Recognition of a putative pre-16S rRNA nuclease by a nanobody

The target is a putative pre-16S rRNA nuclease from Bdellovibrionota, possibly a single domain of the protein: MESQFAHRAILAIDYGKKVTGLATYTPEVDPFPLLYGTIPYRSDSELADQIRSIAIDENIEIIVLGLPLLTDGQESKMTKIVRVFAQVLASHLGEDRTIYLQDETLTSYEARERMKNSPSFNFKVDENKVDSVAAAIILEDFMQAGFREKLCKY

The starting nanobody, numbered sequentially along its chain rather than by an antibody scheme, is: QVQLVESGGGVVQPGRSLRLSCAASGSISSIENMGWYRQAPGKQRELVASILSANDFTNYADSVKGRFTISRDNSKNTMYLQMNSLKPEDTAVYYCYAVDNVDGIDLDDDDDFYWGQGTQVTVSS

Predicted starting complex, target first:
Amino acid sequence: MESQFAHRAILAIDYGKKVTGLATYTPEVDPFPLLYGTIPYRSDSELADQIRSIAIDENIEIIVLGLPLLTDGQESKMTKIVRVFAQVLASHLGEDRTIYLQDETLTSYEARERMKNSPSFNFKVDENKVDSVAAAIILEDFMQAGFREKLCKY
Amino acid sequence: QVQLVESGGGVVQPGRSLRLSCAASGSISSIENMGWYRQAPGKQRELVASILSANDFTNYADSVKGRFTISRDNSKNTMYLQMNSLKPEDTAVYYCYAVDNVDGIDLDDDDDFYWGQGTQVTVSS
């Protein structure tokens, strides 16, 4: 199932106009996605540069960017904002890293529910970690789901 | 405010080419991203191609990759979409869009995205 990504480090991104959440996973090395942290938003260009620095430092080959669709699969304004950011990010990362867009409908809700049901979070929502847990959920869905929208450069 | 006017649509046979134009006017010095969406009958609007103003970095939908080319002419403030090897599934209304200041986009405000009126492209035998 995951052989094409075996030993290739993946960074998942939960983009936000206030805070961006990050999670990492290297299939067949890590047992599950790891919370990496968050980045406060200043601009798309600065965020893309910080992600580029992380990708270099962590030897990331694959980027998974959450795409916030409406529950019926239609695009929202936030969907279009994320598509613009995806292009900015691609211009900063160059040709060596592949960007996928992954449907992230309801991932923040799922992140909070996961915390409420987890002994590692003492069964409480930690608001400081919601965004990084959401990024981990995006990464889990990417690894399990058959749908992946690849950002095509040319 | 930014105004966008599309042109170049029409009816063509499969395998032929069209070139769409999107002329921008108004407060255009702040435009950071431009591109094309299309909407076929009964389908949702989809991104076709985009270009960043700062470095002309381009991106394409997988369905048009290798057939369509987005470009711009800064001296005329005009963006182009060269559409080669047209197929019946390319039939749609094509809308150009522009974004000023991607870093200042407010989710509660619709004035960050500017849209043209649309131009019809029909590919049929």

All structures and effects described here are computed predictions, plausible but untested by experiment.

The first step changes the binder's Asn33 to Arg in CDR1, Asp56 to Gly in CDR2 and Asp100 to Asn in CDR3. Following these substitutions, the complex is predicted to be less stable, and the starting design remains the baseline. Of the three, only Asn33 has steady contacts, resting on the target's Val84 and hydrogen-bonding to its Gln87. A long, charged arginine may fit poorly against this helix, but the variant cannot be placed reliably and the cause stays open.

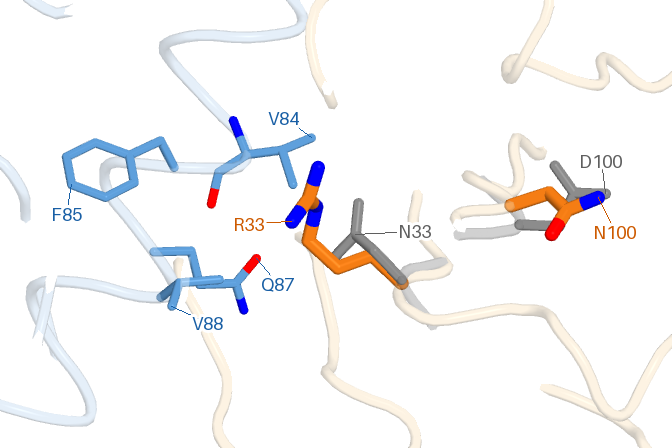
Asn33 to Arg and Asp100 to Asn are laid onto the earlier pose near Val84, Gln87 and Val88, with old side chains gray, new ones orange and target residues blue. Here and below, any dashes link polar atoms that lie close in one sampled model; the text follows the consensus of the predictions, so the two can differ.

If Ser50 to Glu, Ile51 to Asp and Asn59 to Pro go ahead in CDR2, the baseline is expected to remain the better binder. Ser50 hydrogen-bonds to the target's Gln87 through both backbone and side chain, Ile51 grazes that residue, and Asn59 lies against the target's Gln87 and Leu151. The variant's position is uncertain. New acids and a proline, which lacks a backbone NH, could each disturb this closely fitted region.

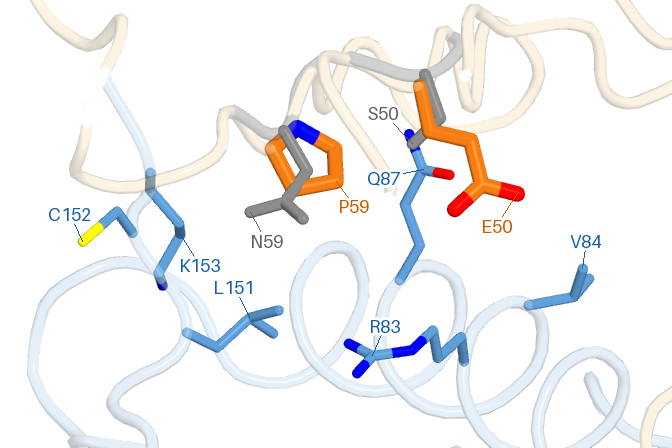
Asn59 to Pro and Ser50 to Glu are laid onto the earlier pose near the target's Arg83, Gln87, Leu151 and Cys152.

In the model, Val102 to Ile in CDR3 appears to boost binding, and the variant becomes the baseline. Like valine, isoleucine makes a backbone hydrogen bond to the target's Lys17 and sits against its Asp44 and Val84. The partners are unchanged, so the extra carbon presumably fills the space more snugly while preserving the branched shape. The gain comes although the binder's framework Tyr37 loses touch with the target's Lys80.

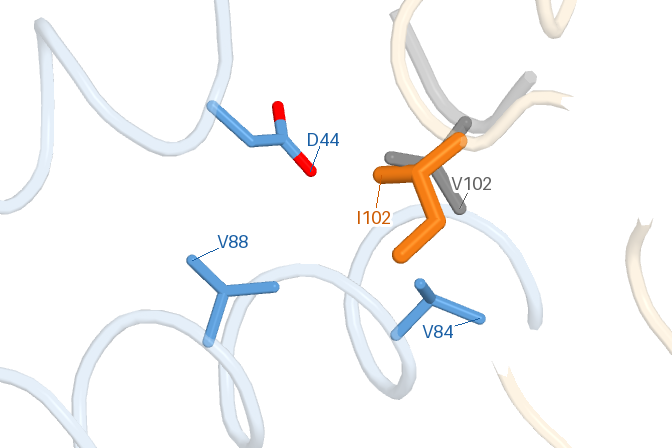
Val102 to Ile is shown with the target's Asp44, Val84 and Val88.

The next step combines Ser50 to Asn, Ile102 to Thr and Asp106 to Asn. It seems from the prediction that this variant binds far less strongly than the baseline, and it is dropped. No dependable binding mode emerges. Threonine puts a hydroxyl where isoleucine meets the target's nonpolar Val84, asparagine may crowd the serine's bonds to the target's Gln87, and position 106 loses a negative charge where its backbone binds the target's Lys77. Any of these could contribute.

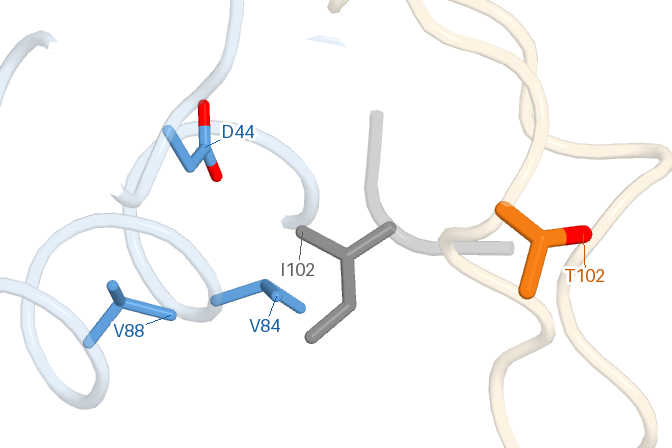
Ile102 to Thr is laid onto the earlier pose beside the target's Asp44, Val84 and Val88.

Should the binder carry Leu107 to Phe in CDR3, its predicted affinity will fall, so leucine stays. Leucine rests on the target's Met78, whereas phenylalanine lies against its Lys17 and Ile81 and makes a backbone hydrogen bond to its Lys77. Elsewhere, the binder's Asn33 gains contact with the target's Val84 while its Phe113 loses it. These exchanges do not clearly explain the decline, though the ring may force a less comfortable loop shape.

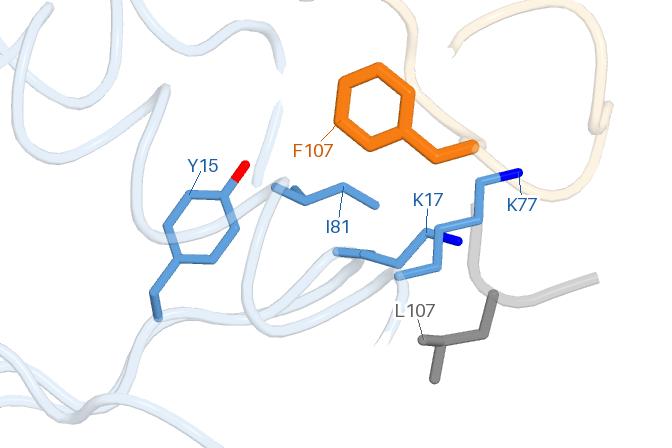
Leu107 to Phe is shown with the old binder laid onto the new pose, near the target's Tyr15, Lys17, Lys77 and Ile81.

Next to the baseline, the variant with Phe113 to His is predicted to bind much worse, and it is set aside. This CDR3 phenylalanine covers Lys80, Ile81 and Val84 on the target's helix, a patch of branched hydrocarbons and the nonpolar stem of a lysine. Histidine keeps a flat ring but is smaller and more polar. The model cannot settle on a complex, which suggests that hydrophobic surface matters here.

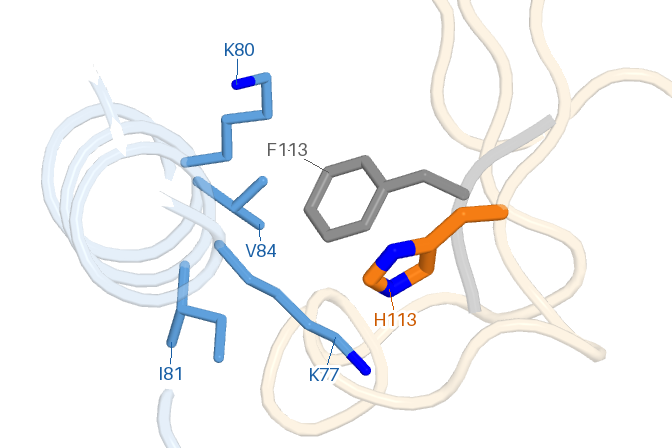
Phe113 to His is laid onto the earlier pose against the target's Lys77, Lys80, Ile81 and Val84.

Following Thr58 to Leu in CDR2, the modelled complex is far less stable, and threonine is retained. Thr58 only brushes the target's Gln87 and Lys153, so its contacts hardly explain why the variant lacks a reliable placement. Threonine branches close to the backbone and suits extended strands, and it may help hold its neighbors in their binding arrangement.

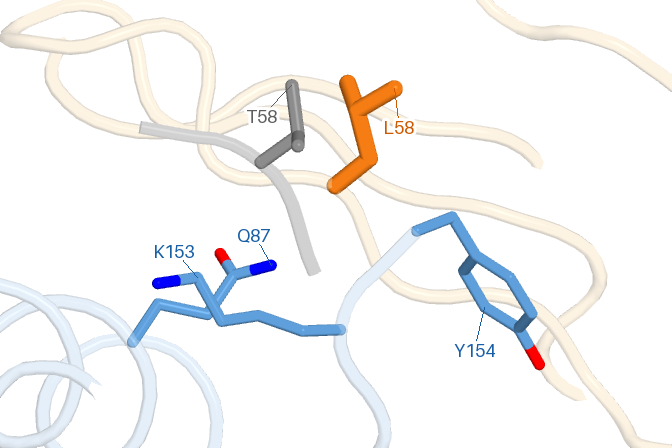
Thr58 to Leu is shown near the target's Gln87, Lys153 and Tyr154.

If Asn33 to Tyr and Asp109 to Thr go ahead, the baseline is predicted to be outperformed, and both are carried forward. Position 33 trades a hydrogen bond to the target's Gln87 for a ring lying across its Val84 and Gln87. In CDR3, Thr109 keeps the aspartate's backbone bond to the target's Lys77. The binder's Asn59 also gains contact with that glutamine, while Phe113 leaves the valine. Broader coverage of the helix is a plausible cause, but this step does not separate the two substitutions.

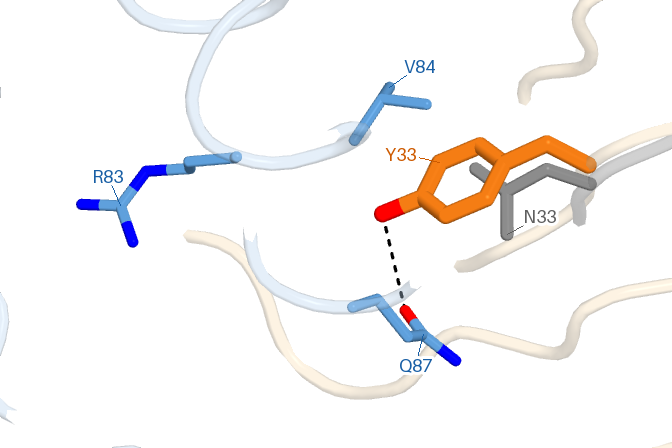
Asn33 to Tyr is shown with the target's Arg83, Val84 and Gln87.

By the model's estimate, Ala54 to Asp, Phe57 to Tyr and Gly104 to Asn together appear to improve binding, and all enter the baseline. In CDR2, Tyr57 keeps the backbone bond to the target's Gln87 and still covers its Ala90, Ser91 and Lys153, though it no longer rests on the glutamine. Asp54 has no steady partner, and Asn104 in CDR3 only skims the target's Lys17.

The binder's Thr58 now hydrogen-bonds to the backbone of the target's Lys153, Tyr60 leans on that lysine, and Val99 reaches the target's Val84. Contacts with the target's Leu151, Asp44 and Met78 are lost from Asn59, Ile102 and Leu107, respectively. A closer fit to the target's C-terminal tail may underlie the gain, which cannot be assigned to one substitution.

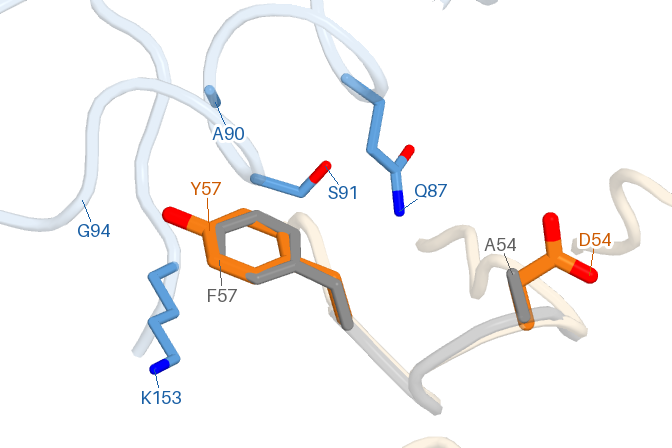
Phe57 to Tyr and Ala54 to Asp are shown with the target's Gln87, Ala90, Ser91 and Lys153.

It seems that the variant with Tyr33 to Gly binds far less strongly in the model, so the baseline stands. Glycine offers nothing to replace the ring on the target's Val84 and Gln87. The binder also loses the Thr58 bond to the target's Lys153, the Leu107 backbone bond to its Lys77 and the Tyr97 contact with its Lys80. New contacts by Asn59 and Leu107 do not compensate. This isolated substitution suggests that the side chain at 33 helps seat the wider interface.

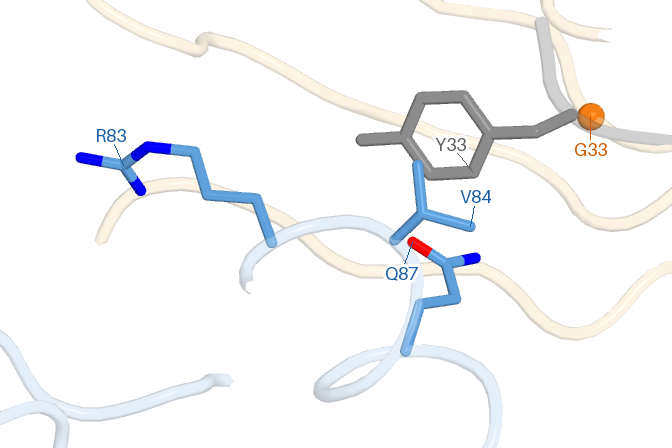
Tyr33 to Gly is shown beside the target's Arg83, Val84 and Gln87.

Should the binder carry Tyr33 to Phe, Ser50 to His and Phe113 to Glu, its computed affinity will fall steeply, and the set is not kept. The variant has no trustworthy pose. Position 33 loses only a hydroxyl, but histidine adds bulk where serine bonds to the target's Gln87, and glutamate replaces a ring that now rests on the target's Lys77. The latter two are the likelier causes, particularly since a polar residue at 113 has already fared badly alone.

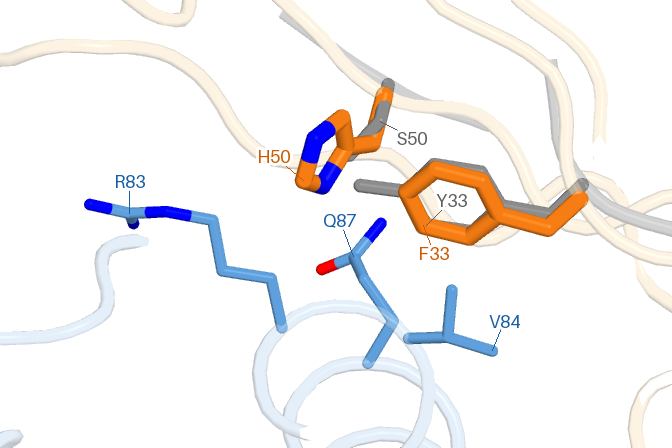
Tyr33 to Phe and Ser50 to His are shown near the target's Arg83, Val84 and Gln87.

Next to the baseline, the variant with Ser53 to Thr and Asp54 to Gly is predicted to bind about equally well, and it is not adopted. Neither CDR2 position touches the target steadily before or after, which probably explains the tolerance. The binder's Asn59 regains the target's Leu151, while Val99 slips off the target's Val84.

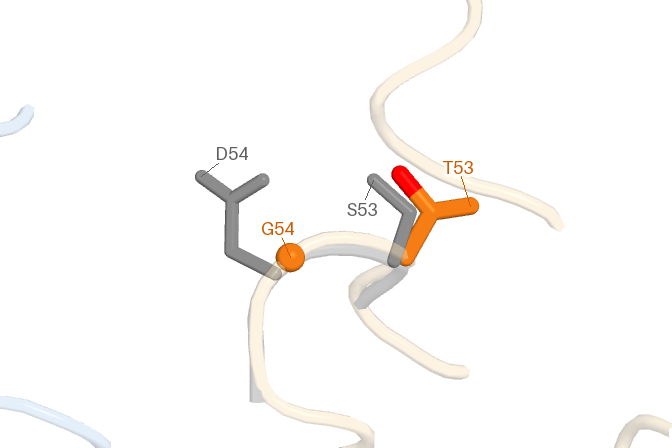
Ser53 to Thr and Asp54 to Gly are shown, with no target residue near enough to be drawn.

Following Thr58 to Asn, the complex is predicted to be much less stable, and the baseline is unchanged. Thr58 by now hydrogen-bonds to the backbone of the target's Lys153. Asparagine can also form such bonds, yet the variant finds no convincing position. Since nonpolar leucine fares badly too, the site probably depends on threonine's particular combination of compact branching and a hydroxyl.

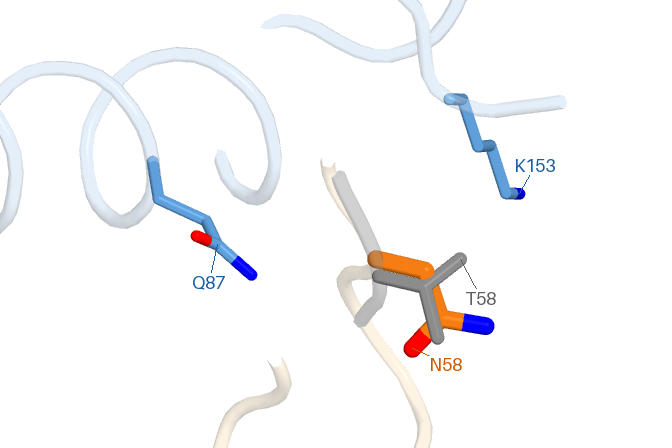
Thr58 to Asn is laid onto the earlier pose near the target's Gln87 and Lys153.

If Asn55 to Gly, Asp103 to Phe and Thr109 to Ser go ahead, the baseline is expected to remain by far the better binder. Asn55 only grazes the target's Ser91, and Thr109 binds the target's Lys77 through its backbone. Asp103, in CDR3, hydrogen-bonds to the target's Tyr41 and the backbone of its Asp44, and rests against its Ser43. Phenylalanine removes the like-charge pairing with Asp44 but cannot make those side-chain bonds. That loss is a reasonable suspect, unconfirmed because the substitutions come together and the pose is uncertain.

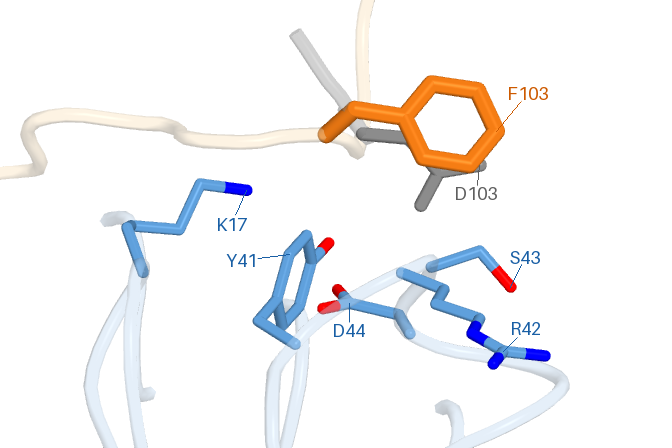
Asp103 to Phe is laid onto the earlier pose near the target's Lys17, Tyr41, Ser43 and Asp44.

In the calculation, Asp108 to Arg in CDR3 appears to compromise binding severely, and aspartate stays. Both side chains make only glancing contact with the target's Lys77, but the charge reversal may turn attraction to this lysine-rich region into repulsion. Losses appear farther away: the binder's Tyr37 and Thr58 give up hydrogen bonds to the target's Glu75 and Lys153, and Asn59 leaves the target's Gln87.

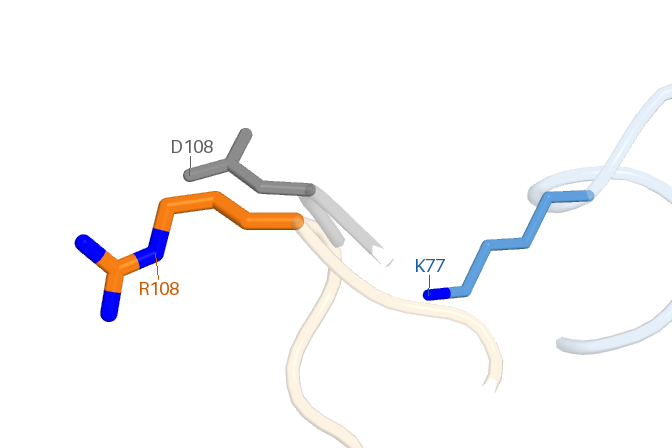
Asp108 to Arg is shown beside the target's Lys77.

It seems that the variant with Tyr33 to Ser and Ile51 to Ser has far weaker predicted binding than the baseline, and it is discarded. Ser33 touches the target's Val84 and hydrogen-bonds to its Gln87, much as the original asparagine does, while position 51 still only brushes the glutamine. The binder's Tyr57 and Thr58 lose their hydrogen bonds to the target, despite gains that include a salt bridge from Asp112 to the target's Lys77. Loss of the ring may be responsible, though removing isoleucine could also loosen CDR2.

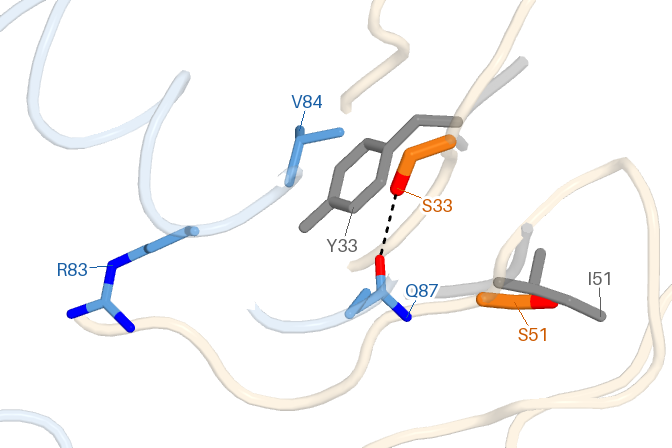
Tyr33 to Ser and Ile51 to Ser are shown near the target's Arg83, Val84 and Gln87.

Should the binder carry Tyr33 to Phe, Ser53 to Thr and Asp100 to Val, its predicted affinity will rise, and this variant becomes the baseline. Phe33 covers the target's Val84 and Gln87 as tyrosine does, so the hydroxyl appears dispensable. Positions 53 and 100 have no steady target contact before or after, and the binder's Val99 loses touch with that valine. The contacts do not explain the gain, which may reflect a less polar ring or better loop organization.

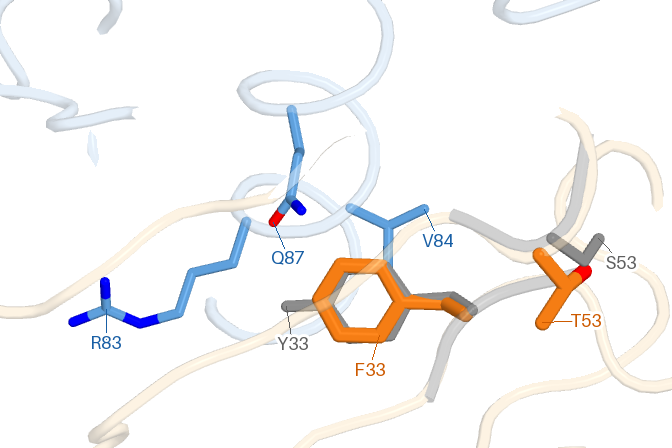
Tyr33 to Phe and Ser53 to Thr are shown with the target's Arg83, Val84 and Gln87.

Next to the baseline, the variant with Leu52 to Val in CDR2 is predicted to bind worse, so leucine is kept. Leucine spans the target's Gln87 and Val88, but the shorter valine reaches only the glutamine. The binder's Tyr37 and Phe113 gain contact with the target's Lys80 as Tyr97 loses it. The missing hydrophobic contact with Val88 is the simplest explanation.

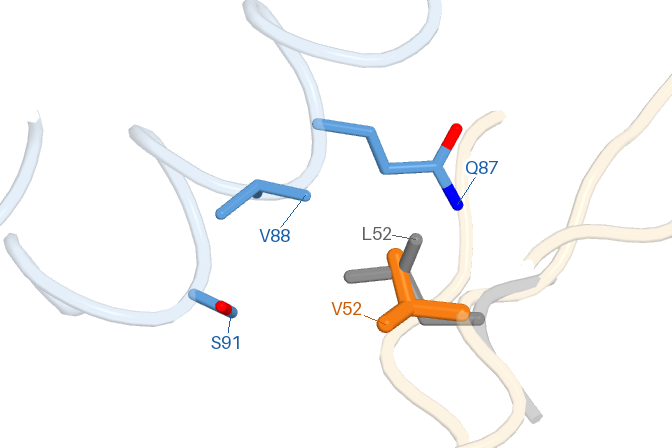
Leu52 to Val is shown with the target's Gln87, Val88 and Ser91.

The best design overall is therefore the baseline that acquires Phe33, Thr53 and Val100, with Asp54, Tyr57, Ile102, Asn104 and Thr109 inherited from earlier steps. It is predicted to bind far better than the starting design, through a confidently modelled interface.

Its sequence is: QVQLVESGGGVVQPGRSLRLSCAASGSISSIEFMGWYRQAPGKQRELVASILTDNDYTNYADSVKGRFTISRDNSKNTMYLQMNSLKPEDTAVYYCYAVVNIDNIDLDTDDDFYWGQGTQVTVSS

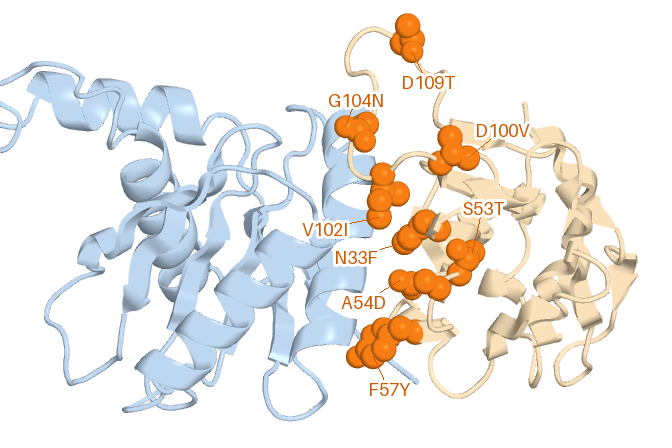
The whole final complex is shown with the target pale blue, the binder pale orange and side chains that differ from the start as orange spheres.

The predictions favor a binder that covers the target's helix from Lys77 to Ser91 with well-fitted, largely nonpolar side chains. On the binder, this means an aromatic ring at 33 over the target's Val84 and Gln87, isoleucine at 102 against its Val84, leucine at 52 reaching its Val88, a ring at 57 over its Ala90 and Ser91, and phenylalanine at 113 beside its Lys77.

Polar contacts complete the favored interface. The binder's Ser50 bonds to the target's Gln87, and Asp103 to its Tyr41 and Asp44 backbone, although both are changed only in combination with other residues. Thr58, Asn59 and Tyr60 hold the backbone of the target's tail at Cys152 and Lys153. The acidic part of CDR3 meets the target's Lys77, with backbone bonds from positions 107 and 109 and a salt bridge from Asp110.

The predictions disfavor very small residues at binder position 33, a shorter side chain at 52, a bulky ring at 107, a positive charge at 108 and polar replacements at 113. They also warn against replacing Thr58, which proves sensitive even when its contact with the target is slight.